The target is a toxin-antitoxin system YwqK family antitoxin from Sulfurimonas sp., possibly a single domain of it.

Target sequence: MNKKNIISSYPSKNIQIETYQEGDTLVTKFYYDTKNAYVKELTKEKDGTKDVKHFNVDGVLSKQEFFVDGKRHGIETRYLVSKAEKTVKSTKTYHEGKLHGECITYNALGGIIKQEFFVHGKREEKES

Starting minibinder sequence: MKYIKRFPKNISEEDPDKIGRLLLKAFKKGEDLDYETLIKNGISKKLIKEYFKFNKETGKYSLKQ

Computed backbone of the complex, before any changes:
Amino acid sequence: MNKKNIISSYPSKNIQIETYQEGDTLVTKFYYDTKNAYVKELTKEKDGTKDVKHFNVDGVLSKQEFFVDGKRHGIETRYLVSKAEKTVKSTKTYHEGKLHGECITYNALGGIIKQEFFVHGKREEKES
Amino acid sequence: MKYIKRFPKNISEEDPDKIGRLLLKAFKKGEDLDYETLIKNGISKKLIKEYFKFNKETGKYSLKQ
């Protein structure tokens, strides 16, 4: 069992933030102030990278994002927080904190309703 | 040493989140927080006096046990 560090607790005595090492990964859980200890944010950090998952108050994944050296990097995914969970609402691609790559918006049926491409934060025209 | 402290009931949810994130940052760096950092992050003098202890040797604050 990995040693857990309780960083802080809410006035209710419910844990607010705890962290523990899992191999070479530092895991941090940020909780809602509920008795069931629903997670608000789950962060996994390794070698200057962060993987951050966000959940709503019902424990449903709402967003996942990545950071390298403190800057947004890779694909940010936002989910439609319906009961049918894991339906992707949109994605954005980042490099060094700026939009860089595809950004896609989906309708509720999974169809693409918008698709854009960015280079260093600037939207490109189709098919260059 | 672990940071295990309960915030007062009159702290808004936004205030506890801010304090919690500061404590996490301090934990990761392995050092306590200076006064200027607490003030810049919106932690009032009242909250500092009530919930933080001062270390004379380092000149920094940590959450009271």
């Amino acid at each position: 069992m990995n040693k857990k560090n309780i960083i802080s607790s809410y006035p209710s005595k419910n844990i607010q933030i705890e962290t523990y090492q899992e191999g070479d990964t530092l895991v941090t859980k940020f909780y809602y102030d509920t008795k069931n200890a629903y997670v608000k944010e789950l962060t996994k950090e390794k070698d200057g990278t962060k993987d951050v998952k966000h959940f709503n108050v019902d424990g449903v994944l709402s967003k996942q994002e990545f950071f390298v050296d403190g800057k947004r990097h890779g694909i940010e995914t936002r989910y439609l927080v319906s009961k049918a969970e894991k339906t992707v609402k949109s994605t954005k691609t980042y490099h060094e904190g700026k939009l860089h790559g595809e950004c896609i918006t989906y309708n509720a049926l999974g169809g693409i309703i918008k698709q854009e491409f960015f280079v260093h934060g600037k939207r490109e025209e189709k098919e260059s | 040493m672990k940071y295990i402290k309960r915030f007062p009931k009159n702290i808004s949810e936004e205030d506890p989140d801010k304090i919690g994130r500061l404590l996490l940052k301090a934990f990761k760096k392995g050092e306590d927080l200076d006064y200027e950092t607490l003030i810049k992050n919106g932690i009032s003098k009242k909250l500092i006096k009530e919930y933080f202890k001062f270390n004379k040797e380092t000149g920094k604050y940590s959450l009271k046990q």

Every structure and binding outcome here comes from computational prediction, not measurement.

## Design 1

Y3V+R21E+F27Y is predicted to render the binder less potent than the starting design, which remains the reference. No reliable pose emerges. In the reference, the binder's loop residue Tyr3 grazes target Ile6, while in helix 1 Phe27 rests on target Asn5, Ile7 and Thr19, and Arg21 lies against target Phe30 and forms a salt bridge with Glu41. Putting a negative charge opposite Glu41 is a plausible cause, though the replacements cannot be separated.

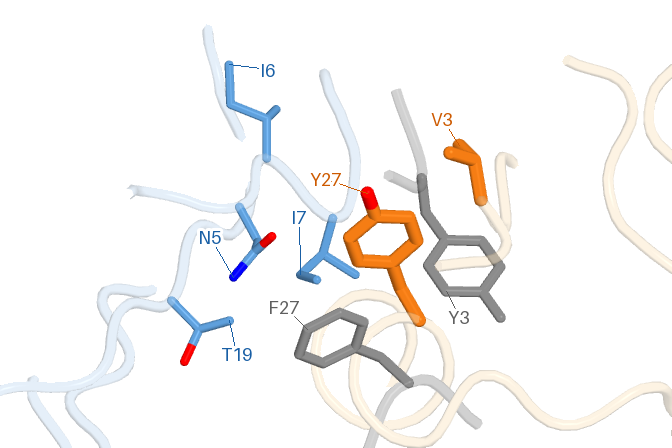
F27Y and Y3V overlaid on the earlier pose, with old side chains gray, new ones orange and target Asn5, Ile6, Ile7 and Thr19 blue. Only one of the repeated predictions is pictured each time, with dashes for its possible hydrogen bonds; a bond that most other predictions lack is treated as absent in the text.

## Design 2

Given I4V+F7Q+P16L, the model expects greatly diminished binding. The pose becomes uncertain. In the reference loop, Ile4 brushes target Ile6 and Ile7, while Phe7 pairs its backbone with target Ser9 and contacts Pro11. The backbone of binder Pro16, in helix 1, hydrogen-bonds to target Gln16. Polar glutamine may suit the proline surface poorly, or leucine may crowd position 16.

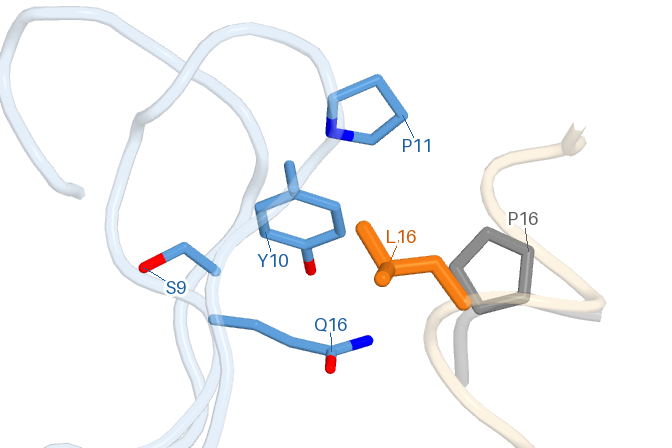
P16L overlaid on the earlier pose, near target Ser9, Tyr10, Pro11 and Gln16.

## Design 3

With K2Q+D17N+F27N in place, the binder appears in the model to underperform the reference. Its placement is unresolved. Binder Lys2 has no stable contact to lose, but Asp17 in helix 1 hydrogen-bonds to target Gln16, touches Phe30 and pairs with Lys40. Asparagine removes that charge at position 17, and at position 27 offers little to cover target Ile7. Either change could contribute.

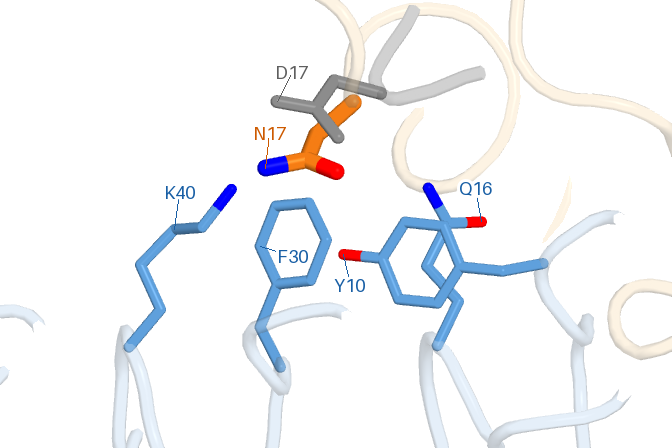
D17N overlaid on the earlier pose, near target Tyr10, Gln16, Phe30 and Lys40.

## Design 4

Y3F+L24P renders the binder much less potent by prediction. No dependable pose results. Binder Tyr3 is peripheral, whereas Leu24 sits against target Ile7, Ile17 and Thr28. Proline is the likelier culprit, since it shortens this hydrophobic side chain and removes a backbone hydrogen-bond donor within helix 1.

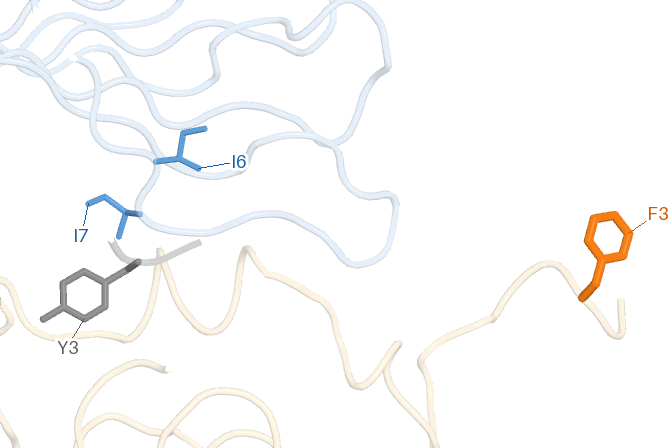
Y3F overlaid on the earlier pose, beside target Ile6 and Ile7.

## Design 5

Given K5N+F27W, the model expects improved binding. The binder's Trp27 keeps the phenylalanine's contacts with target Asn5, Ile7 and Thr19 and also reaches Leu26. In the binder loop, Lys5 only grazes target Ser9, and its asparagine replacement makes no persistent contact here. Wider coverage by the larger ring may explain the gain, although it is not tested alone. Both replacements enter the reference.

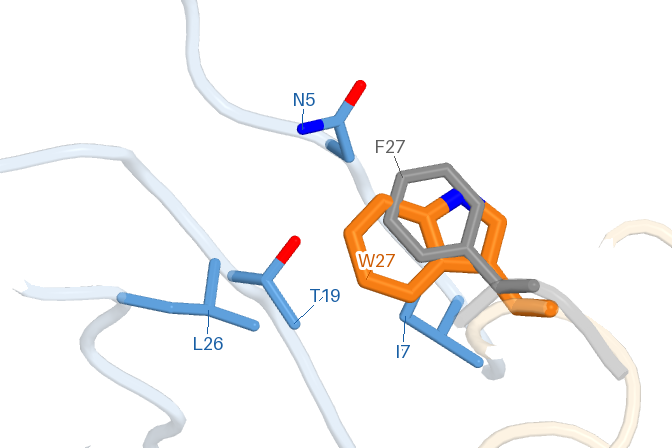
F27W among target Asn5, Ile7, Thr19 and Leu26.

## Design 6

With Y3Q in place, the binder is predicted to roughly match the reference. Neither tyrosine nor glutamine at this loop position holds a steady contact with the target, which fits the indifference. Tyr3 stays.

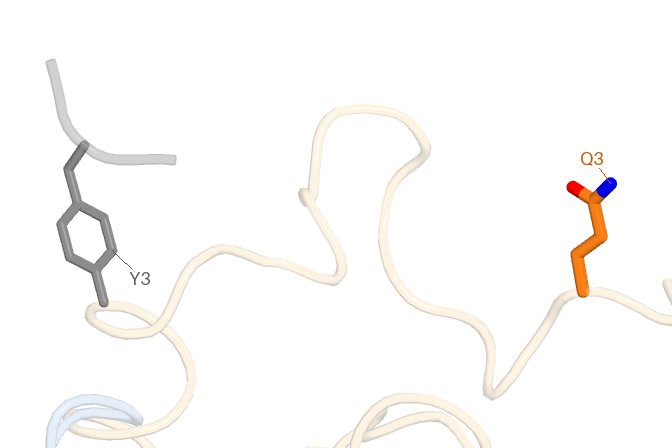
Y3Q with the old binder overlaid on the new pose, and no target residue near enough to draw.

## Design 7

D17M+R21W+L23F is predicted to render the binder far less potent. The model finds no convincing pose. In the reference, binder Asp17 and Arg21 both touch target Phe30 and form salt bridges with Lys40 and Glu41 respectively, while Leu23 skims target Ile7 and Ser8. The replacements remove both charges and add bulk along helix 1, suggesting that hydrophobic surface alone does not satisfy this region.

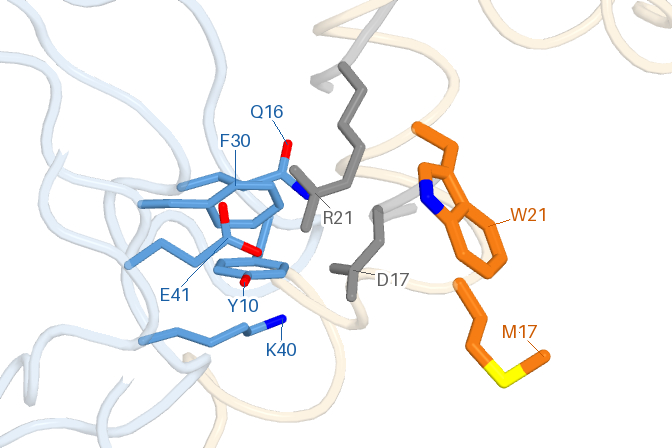
D17M and R21W overlaid on the earlier pose, near target Tyr10, Gln16, Phe30, Lys40 and Glu41.

## Design 8

Given I4D+F7M+W27F, the model expects sharply diminished binding. Again the pose is undetermined. In this reference, binder Ile4 has no lasting contact and Phe7 only brushes target Pro11. Reverting Trp27 presumably gives up its reach to target Leu26, but the starting design docks with phenylalanine there. The old contacts do not explain a loss this large.

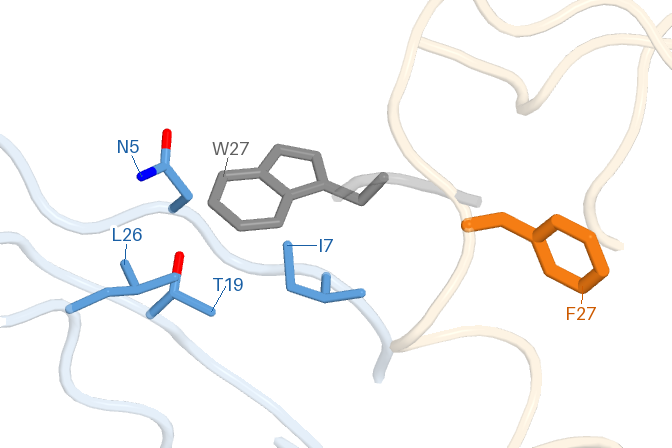
W27F overlaid on the earlier pose, among target Asn5, Ile7, Thr19 and Leu26.

## Design 9

With F7M+P16A+W27Y in place, the binder is predicted to outbind the reference by a wide margin. Where binder Phe7 grazes target Pro11, flexible Met7 settles against Tyr10 and Pro11 and pairs its backbone with Ser9. Binder Ala16 loses proline's contact with target Tyr10 but retains the backbone hydrogen bond to Gln16. Binder Tyr27 gives up target Leu26, keeps Asn5, Ile7 and Thr19, and adds a hydrogen bond to that asparagine.

Elsewhere, binder Arg6 gains contact with target Pro11, and binder Lys28 no longer lies near the like charge of target Lys50. No single replacement can take the credit, and all three are carried forward. Met7 and Tyr27 also occur in designs 8 and 1 respectively, so their companions evidently matter.

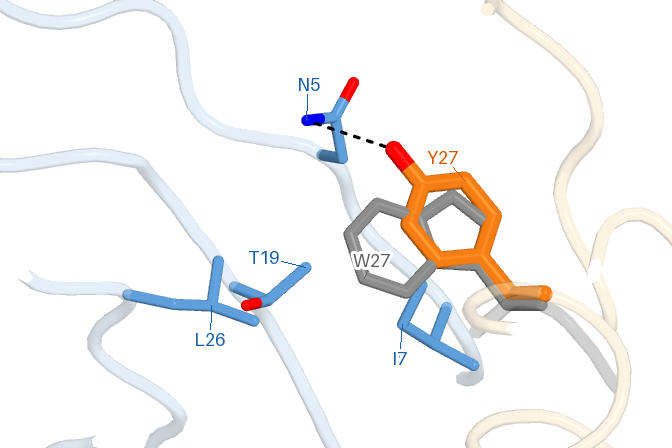
W27Y among target Asn5, Ile7, Thr19 and Leu26.

## Design 10

L47M renders the binder more potent in the prediction. Position 47 lies in helix 3, and neither side chain contacts the target steadily. Binder Ile11 newly touches target Pro11, so a subtle shift in the fold is possible, but local contacts do not explain the gain. Met47 joins the reference.

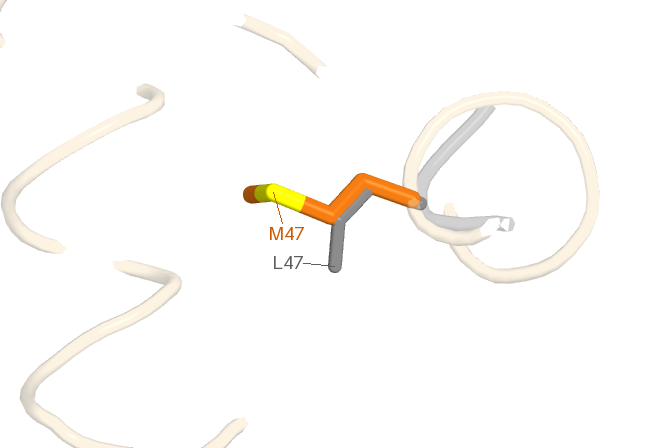
L47M, with no target residue near enough to draw.

## Design 11

Given M7E+K9Q+L24M, the model expects severely diminished binding. No trustworthy pose remains. Binder Lys9 is marginal, just reaching target Pro11. Glu7, however, puts a charge where methionine lies against target Tyr10 and Pro11, and Met24 replaces a branched side chain fitted to target Ile7, Ile17 and Thr28. Either could disturb the packing.

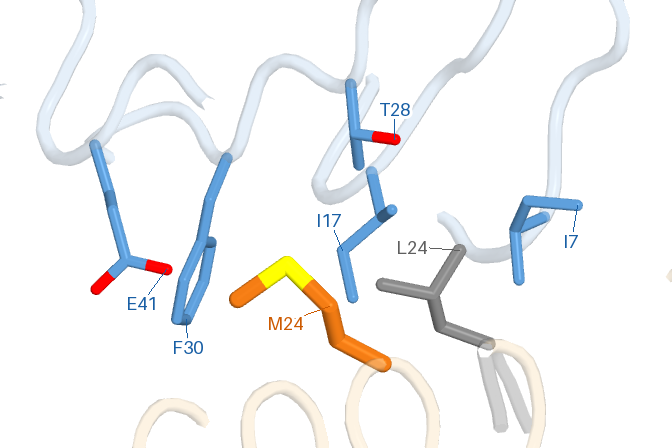
L24M near target Ile7, Ile17, Thr28, Phe30 and Glu41.

## Design 12

With N5Q+R21F in place, the binder is predicted to fall far short of the reference. In the current reference, binder Asn5 hydrogen-bonds to the backbone of target Ile7, touches Ser8 and pairs backbones with Ser9. The longer glutamine retains only the Ser9 pairing. Binder Phe21 still meets target Phe30 but cannot form the Glu41 salt bridge, and binder Leu24 loses target Ile7. Both loop and helix seem to loosen.

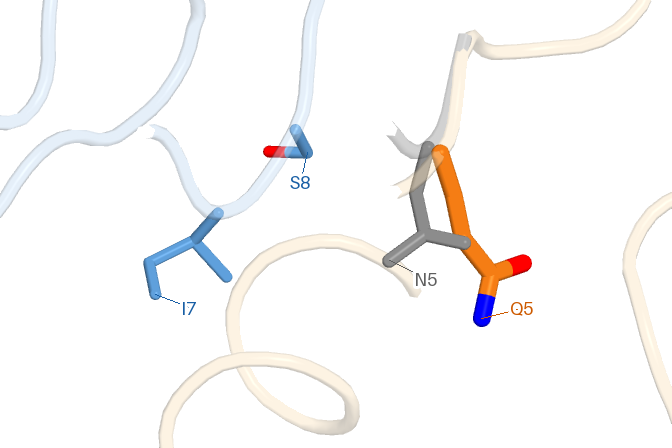
N5Q beside target Ile7 and Ser8.

## Design 13

N5F+M7F+Y27L is predicted to render the binder much less potent. Binder Phe5 still touches target Ser8 and makes backbone hydrogen bonds with Ile7 and Ser9. Binder Phe7 keeps target Ser9 and Pro11 but trades Tyr10 for Gln16, and binder Arg6 loses its packing on target Pro11 and Lys13. Binder Leu27 reaches only target Ile7, forfeiting Asn5 and Thr19. Backbone pairing apparently cannot compensate for these side-chain losses.

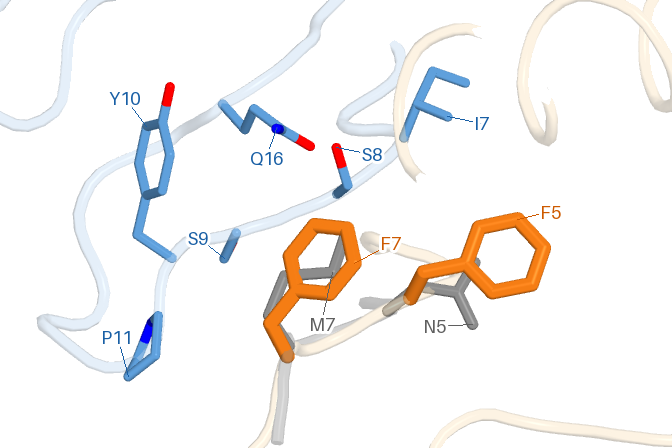
M7F and N5F along target Ile7, Ser8, Ser9, Tyr10, Pro11 and Gln16.

## Design 14

Given D17N+L23A, the model expects strongly diminished binding. Binder Asn17 keeps aspartate's contact with target Phe30 and adds a hydrogen bond to Gln16, while Ala23 grazes target Ile7 but no longer Ser8. Binder Tyr3 gains target Ile7, yet Met7 loses its Ser9 pairing, Arg6 slips off Pro11 and Lys13, and Lys28 approaches target Lys50 again. The binder seems to shift as a whole. Asp17 has no salt bridge in this reference, so losing one is not the explanation.

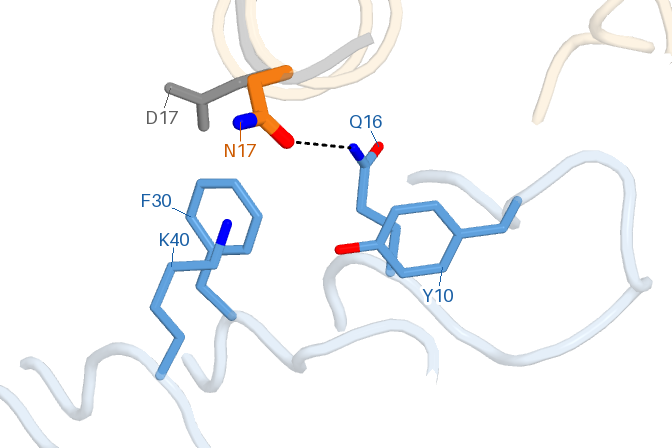
D17N near target Tyr10, Gln16, Phe30 and Lys40.

## Design 15

With Y27M in place, the binder appears in the model to underperform the reference. Methionine touches only target Ile7, losing the packing on Asn5 and Thr19 and the hydrogen bond to Asn5. This isolated replacement suggests that the site prefers a broad ring with a polar tip over a flexible hydrophobic chain.

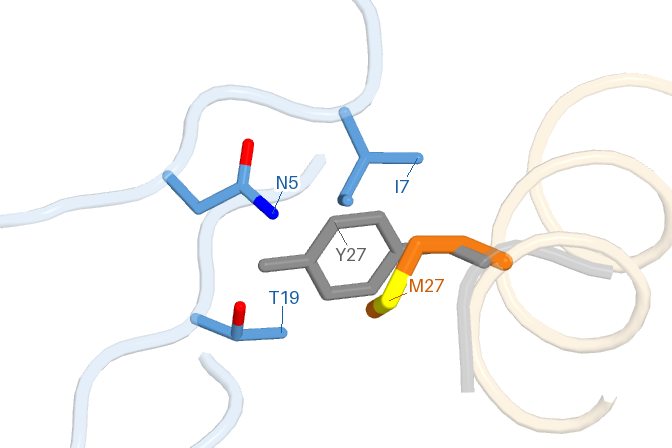
Y27M beside target Asn5, Ile7 and Thr19.

## Design 16

N5I+R6E+D17E renders the binder far less potent by prediction. Binder Glu6 turns a like-charge encounter with target Lys13 into a salt bridge but loses Pro11. Binder Glu17 gains a salt bridge with target Lys40 but leaves Phe30. Binder Ile5 keeps only the backbone pairing with target Ser9, losing Ile7 and Ser8. The new charge pairs apparently do not repay the lost close fit.

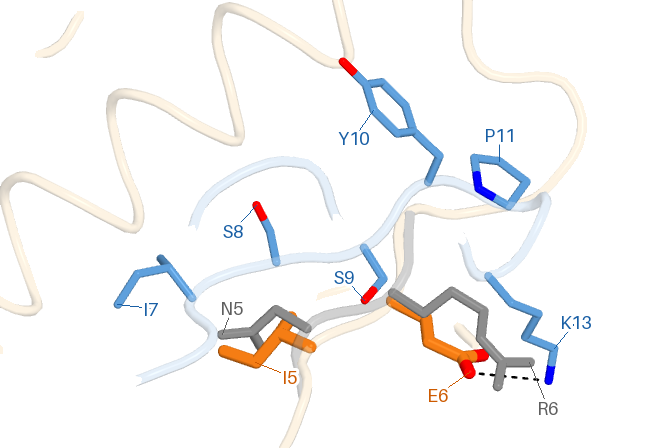
R6E and N5I along target Ile7, Ser8, Ser9, Tyr10, Pro11 and Lys13.

## Final design

The best overall is design 10, which carries K5N+F7M+P16A+F27Y+L47M relative to the start. It has a confidently modelled interface and is predicted to bind far better than the starting design.

Final sequence: MKYINRMPKNISEEDADKIGRLLLKAYKKGEDLDYETLIKNGISKKMIKEYFKFNKETGKYSLKQ

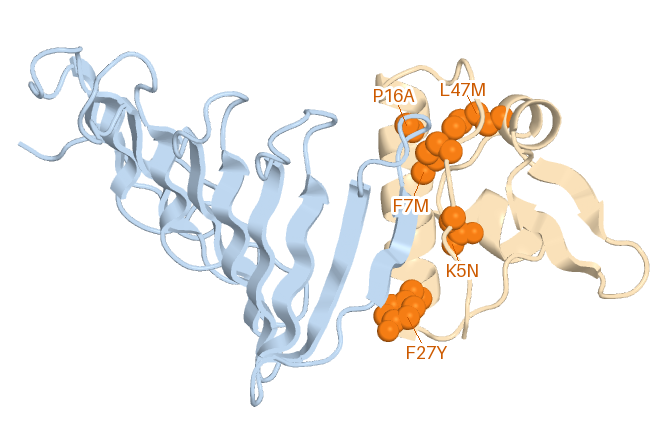
The final complex, with the target pale blue, the binder pale orange and side chains that differ from the start as orange spheres.

## What the target wants

The predictions favor a binder loop running along the target strand from Ile7 to Ser9. Binder position 5 suits a compact polar asparagine, and position 7 a flexible hydrophobic methionine against target Tyr10 and Pro11. Binder Arg6 and Ile11 also cover that proline.

Along helix 1, they favor a small Ala16 whose backbone bonds to target Gln16, Asp17 and Arg21 against target Phe30, and Leu24 on target Ile7, Ile17 and Thr28. Positive charges at binder positions 21 and 28 complement target Glu41 and Glu45. Position 27 calls for an aromatic ring spanning target Asn5, Ile7 and Thr19, with tyrosine adding a hydrogen bond. Met47 is favored without a direct contact.

The predictions argue against proline at binder position 24, removing the positive charge at 21, polar or acidic side chains at 7, nonaromatic ones at 27, and salt bridges gained at the expense of packing. Most of these preferences come from combined replacements and remain inferences.